The target is a MocB-like protein from Eubacteriales: MQRNIIRQFRLNKEENETLKRKAKLCCVTDSALIRMLILGFIPKPKPDKEFYDALRYLSSISNSLHQISAKANALNFVDVPKLEKELKNIEKLKDDLYSKYINPDRDDDKWR

The starting binder is a nanobody, numbered sequentially along its chain: EVQLVESGGGLVQAGGSLRLSCVASGINASLDPMAWYRQPPGNERDWVATIFEGLTFYADSVKGRFTVSRDNAKNTLYLQMNSLEPEDTATYYCWDHDNNIWGQGTLVTVSS

Every structure, gain, loss and tie described here is computed rather than measured.

Problem: Is the binder mutant T56→L/F57→Q a gain, a loss or neutral for binding, compared with the template (the best design so far, initially the starting nanobody)?

Solution: A predicted loss. In CDR2, T56 makes a backbone hydrogen bond to target K94, while F57 rests against target L55, K94 and Y98. The mutant cannot be placed reliably on the target. Polar glutamine may suit that largely nonpolar patch poorly, though either substitution could be responsible.

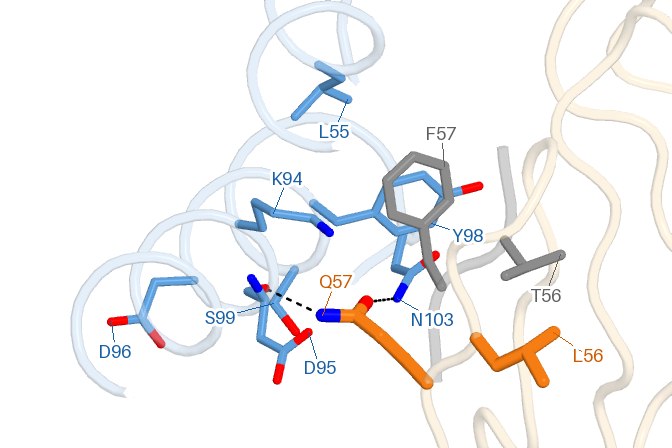
T56→L/F57→Q, with old side chains in gray, new ones in orange and target residues, including L55, K94 and Y98, in blue. These views use one predicted model apiece and draw its polar contacts as dashes; some don't hold up in repeat predictions, and the text doesn't count them.

Problem: How would you rate E53→W/H97→V/I101→Q as a change to binding?

Solution: Harmful, by prediction. Tryptophan cannot keep the salt bridge from E53 in CDR2 to target R56, whereas H97 and I101 in CDR3 only graze the target. The lost charge is a plausible cause, but no dependable model of the complex confirms it.

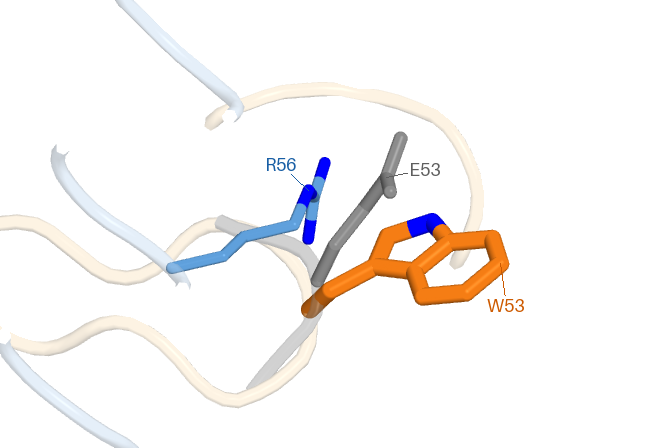
E53→W, overlaid on the template's pose, beside target R56.

Problem: Does F57→M undermine what the template already does well?

Solution: Yes, predicted binding suffers, and the binder's placement becomes uncertain. Methionine is still hydrophobic, so the patch formed by target L55, K94 and Y98 seems to need the flat, rigid shape of phenylalanine too.

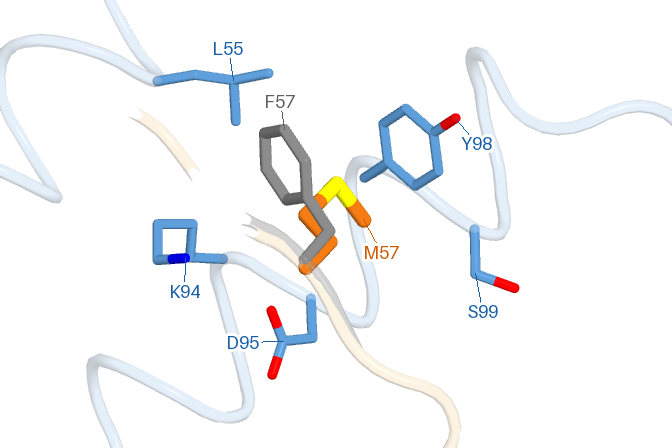
F57→M, overlaid on the template's pose, near target L55, K94 and Y98.

Problem: How does L55→V/F57→W alter the interaction with the target?

Solution: The modelled interaction is diminished. Binder L55 lies against target L55 and R56, and binder F57 shares that target leucine. Shortening one side chain while enlarging the other may spoil their joint fit, although the new contacts cannot be established.

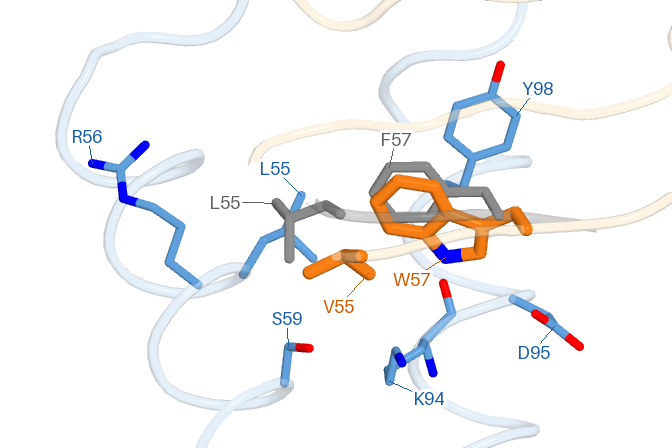
L55→V/F57→W with target L55, R56, K94 and Y98.

Problem: Does P33→E raise, lower or preserve binding?

Solution: It roughly preserves predicted binding, so the template stays. P33 in CDR1 has no steady contact, while glutamate forms a salt bridge with target K46 and a hydrogen bond to target Y98. Elsewhere, binder Q104 loses contact with target M1. The cost of stripping water from the new charge may offset its bonds.

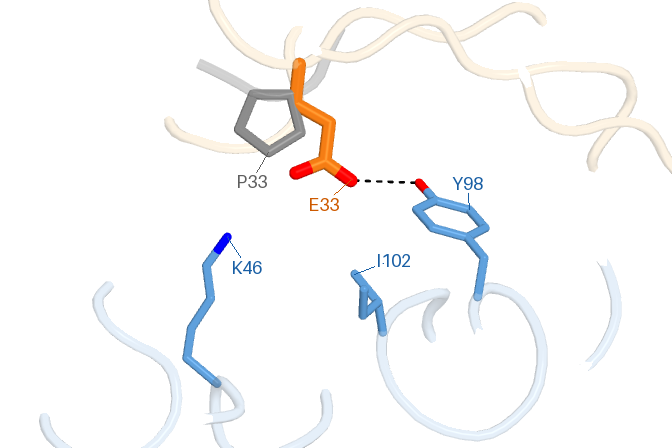
P33→E with target K46, Y98 and I102.

Problem: If L55→F/Y58→S/N100→H were built, would it beat the template at binding?

Solution: Probably not; it is expected to fall short. Binder L55 meets target L55 and R56, and binder Y58 just brushes target D95. N100 in CDR3 hydrogen-bonds to target R3 and A32 and sits against A32 and M36. Bulkier rings might fit poorly at 55 or 100, but with no trustworthy structure the cause stays open.

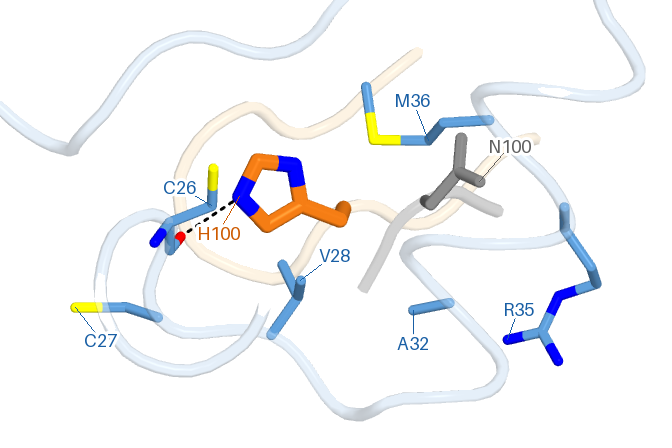
N100→H with target A32, R35 and M36.

Problem: How does T50→I/D98→E rate as a modification to binding?

Solution: Most likely harmful, the prediction says, and no clear binding arrangement emerges. T50 in CDR2 both touches and hydrogen-bonds to target Y98, while D98 in CDR3 hardly reaches target C27 and V28. The larger isoleucine may crowd the tyrosine, though this pair cannot show that.

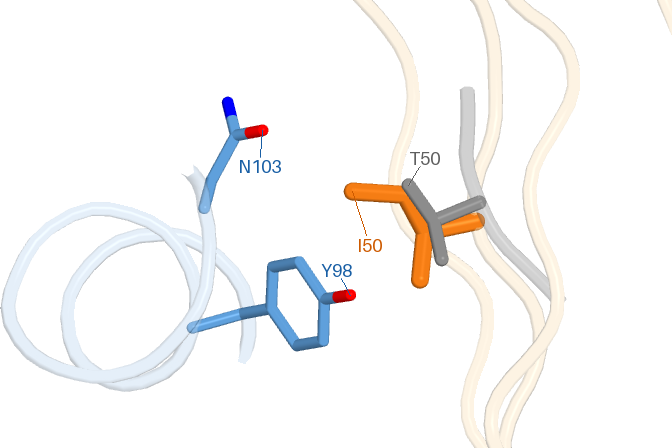
T50→I with target Y98 and N103.

Problem: Does L55→D undermine the template's hold on the target?

Solution: Yes, the computed hold weakens, leaving no well-defined complex. Aspartate might seem a natural partner for target R56, but the binder's leucine packs against both that arginine and target L55. Nonpolar contact appears to matter more here than complementary charge.

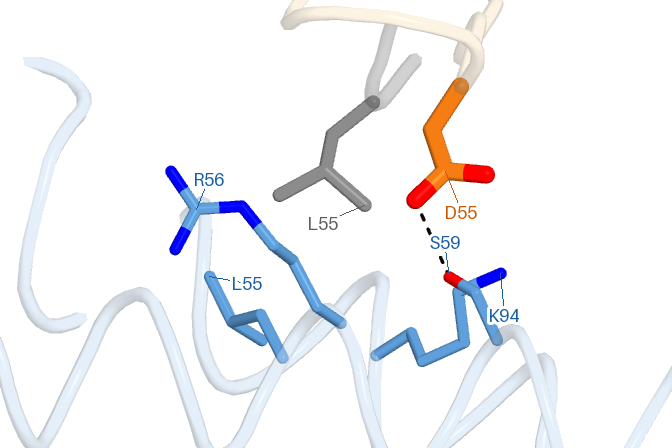
L55→D with target L55, R56, S59 and K94.

Problem: What does T50→I/F57→L do to the interaction?

Solution: It diminishes the predicted interaction. Binder T50 and F57 both lean on target Y98, so two contacts with one ring change together. The mutant's contacts are unresolved, but aliphatic replacements may fail to reproduce that fit.

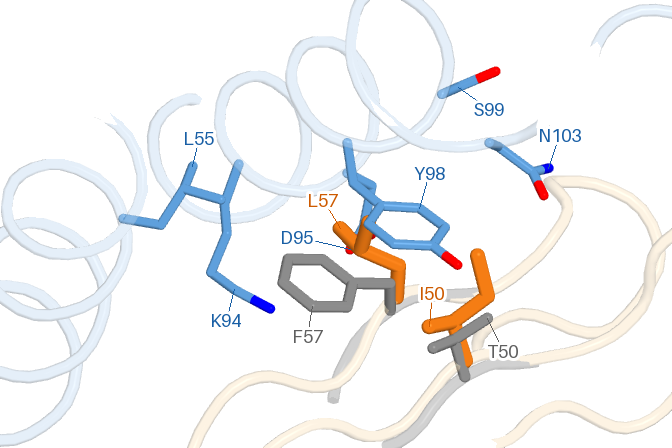
T50→I/F57→L, overlaid on the template's pose, near target L55, K94 and Y98.

Problem: Is binding raised, lowered or preserved by F52→D/H97→Y?

Solution: Predicted binding rises greatly, and this mutant becomes the template. H97 only skims the target, whereas Y97 packs against target V28, M36, K46 and P104 and hydrogen-bonds to the backbone of C26. In CDR2, D52 replaces packing against target Y52 with a hydrogen bond to it.

Binder Y37 and N100 lose hydrogen bonds to target N103 and A32, respectively, and binder W102 leaves target L39. The longer, hydroxyl-tipped ring at 97 plausibly fills unused space, but neither substitution is tested alone.

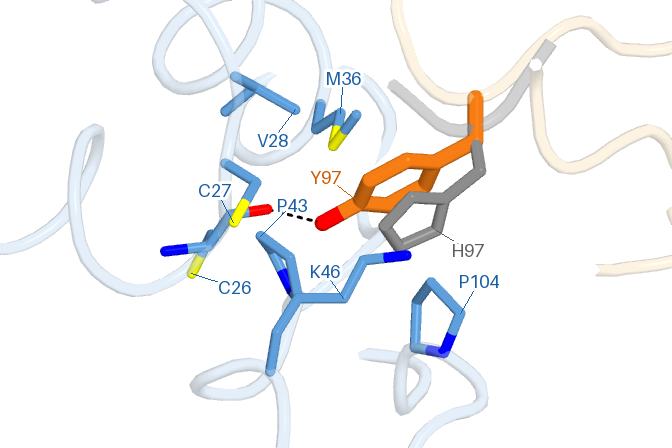
H97→Y with target C26, V28, M36, K46 and P104.

Problem: Would T50→I/L55→F/F57→L, once built, outdo this template at binding?

Solution: Probably not; it is predicted to fall far short. The three original CDR2 residues together cover target L55, R56, K94 and Y98. All the replacements are hydrophobic, yet no convincing complex results, suggesting that this surface selects for shape.

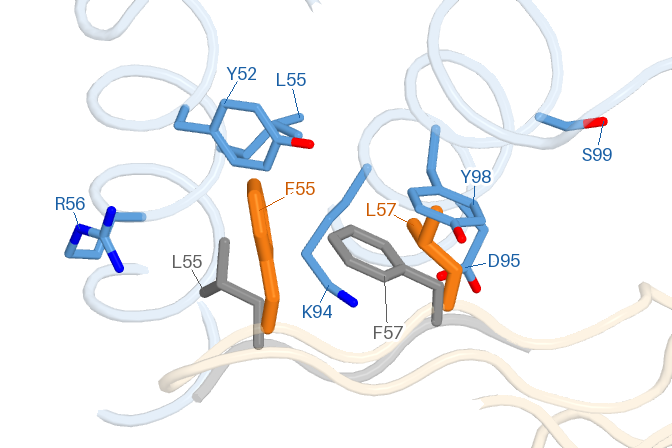
L55→F/F57→L, overlaid on the template's pose, near target L55, R56 and Y98.

Problem: Should L55→S be labelled a gain, a loss or neutral for binding?

Solution: A large predicted loss, with the binder's position left in doubt. Small, polar serine probably cannot replace leucine's packing against target L55 and R56, which agrees with the aspartate result.

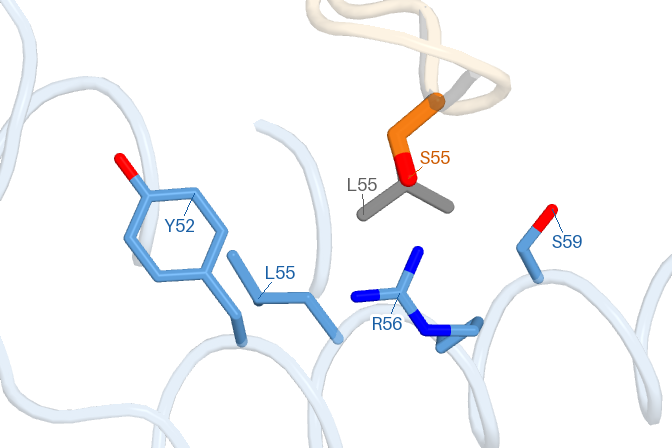
L55→S, overlaid on the template's pose, near target Y52, L55 and R56.

Problem: Is T50→I alone beneficial, harmful or neutral for binding?

Solution: Very harmful, according to the prediction. Isoleucine replaces the hydroxyl that bonds to target Y98 with a larger nonpolar group. There may be too little room for it, though the mutant's geometry is too uncertain to tell.

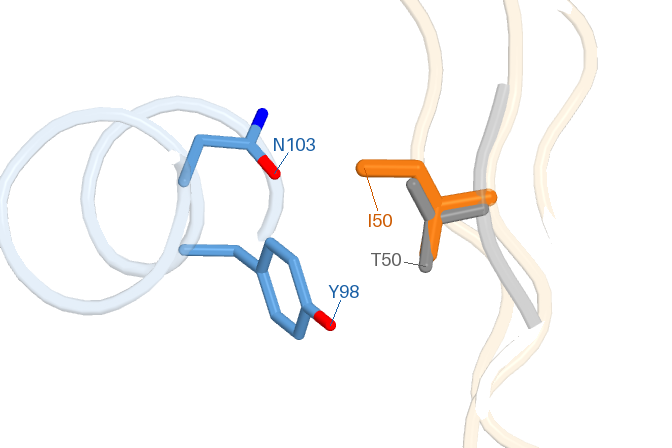
T50→I beside target Y98 and N103.

Problem: Does L55→W/D98→Y undermine what the template achieves?

Solution: Yes, predicted binding drops sharply. Large rings replace the leucine lying against target L55 and R56 and the aspartate at the edge of target C27 and V28. No reliable fit is found. The sensitivity of binder position 55 makes tryptophan a suspect, without clearing tyrosine.

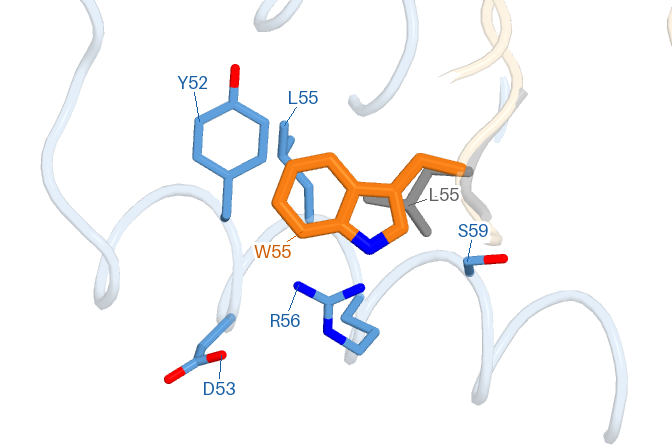
L55→W, overlaid on the template's pose, near target Y52, L55 and R56.

Problem: How does N100→D change the interaction between binder and target?

Solution: The modelled interaction is enhanced, and the substitution joins the template. Aspartate keeps the backbone hydrogen bond to target R3 and the packing against target A32 and M36, and adds salt bridges to target R3 and R35. Gaining charge with almost no change in shape apparently outweighs two costs: binder N99 loses a backbone hydrogen bond to target R3, and binder K63 nears the like-charged target K92.

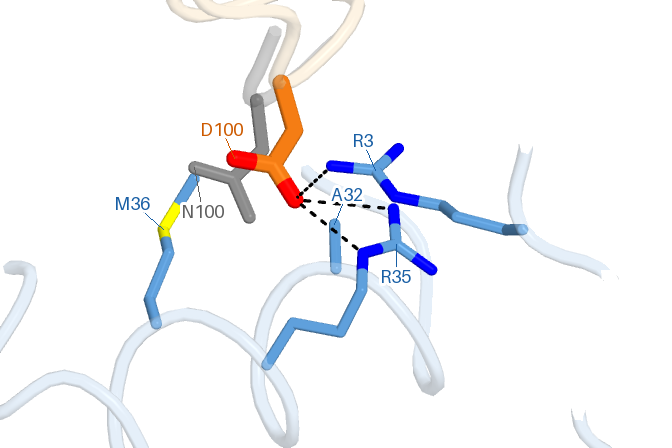
N100→D with target R3, A32, R35 and M36.

Problem: Does A29→L/P33→E/G54→D raise, lower or preserve binding?

Solution: It raises predicted binding, and all three substitutions carry forward. D54 in CDR2 forms a salt bridge with target R56, where glycine has no steady contact. E33 again bonds to target K46 and Y98, while position 29 in CDR1 has no lasting contact before or after. Binder D52 loses its hydrogen bond to target Y52. Since P33→E is neutral on the starting design, D54 is a tempting explanation, but its effect is not isolated.

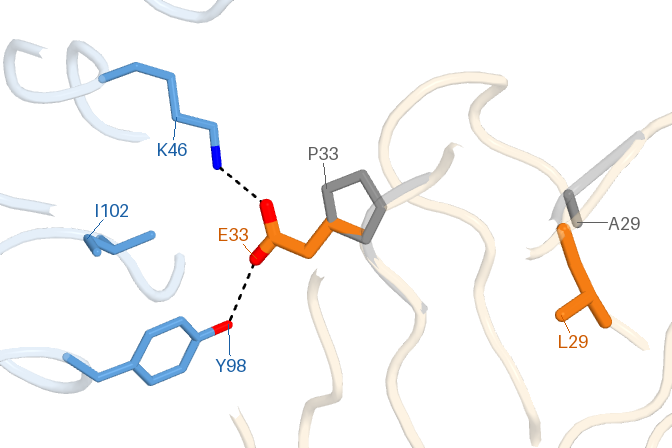
A29→L/P33→E with target K46, Y98 and I102.

Problem: Assuming T50→A/I101→Y were built, would it bind better than the template?

Solution: Probably not; they are predicted to be about even, and the template is kept. A50 still touches target Y98 without the hydrogen bond, and Y101, like isoleucine, only grazes target R3. That bond therefore seems dispensable, pointing to bulk as isoleucine's problem at position 50.

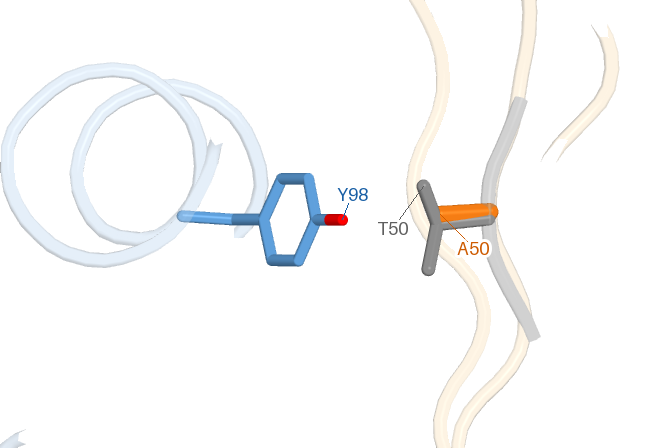
T50→A with target Y98.

Problem: Does E33→V/D100→N count as a gain, a loss or neutral for binding?

Solution: A large computed loss. V33 gives up the bonds to target K46 and Y98, and binder Y97 also loses contact with K46. N100 keeps its packing and regains a hydrogen bond to the backbone of target A32, but forfeits the salt bridges to target R3 and R35. Reversing the helpful N100→D probably explains part of the drop, and valine's share is unknown.

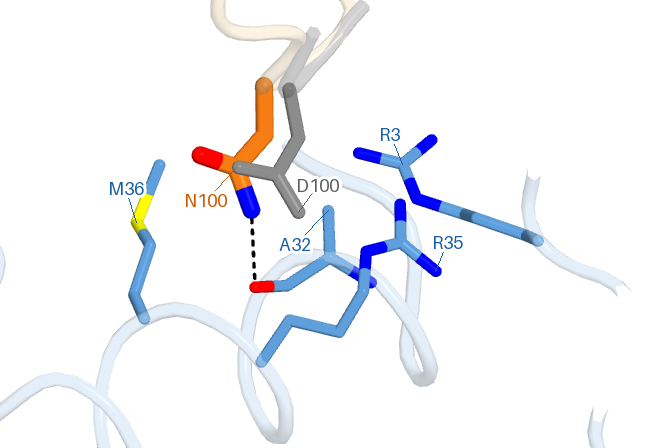
D100→N with target R3, A32, R35 and M36.

The best design overall carries A29→L/P33→E/F52→D/G54→D/H97→Y/N100→D and is predicted to bind far better than the starting nanobody: EVQLVESGGGLVQAGGSLRLSCVASGINLSLDEMAWYRQPPGNERDWVATIDEDLTFYADSVKGRFTVSRDNAKNTLYLQMNSLEPEDTATYYCWDYDNDIWGQGTLVTVSS

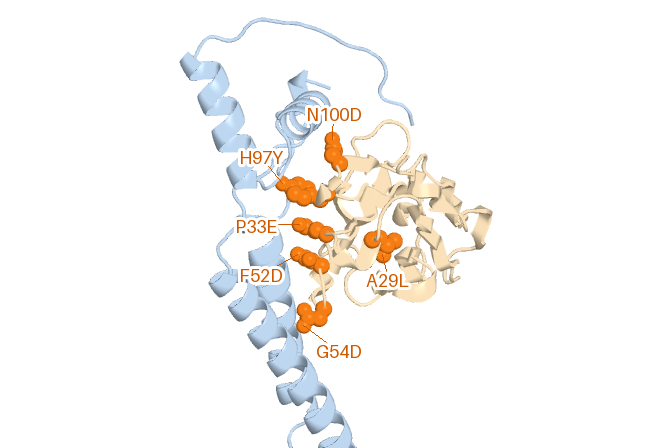
The final complex, with the target in pale blue, the binder in pale orange and side chains that differ from the start as orange spheres.

Against this target, the predictions favor a closely fitted CDR2: leucine at 55 against target L55 and R56, phenylalanine at 57 against target L55, K94 and Y98, and a small residue, threonine or alanine, at 50. In CDR3 they favor aspartate at 100, paired with target R3 and R35, and tyrosine at 97 against target V28 and M36, although its benefit is seen only together with binder D52.

Acidic residues at 53 and 54 face target R56, and another at 33 faces target K46, with less certain individual value. Framework Y37, W47 and W102 and CDR3 W95 add aromatic packing that remains untested. The predictions argue against small polar residues at 55, replacing the ring at 57, adding bulk at 50 and removing the charge at 100.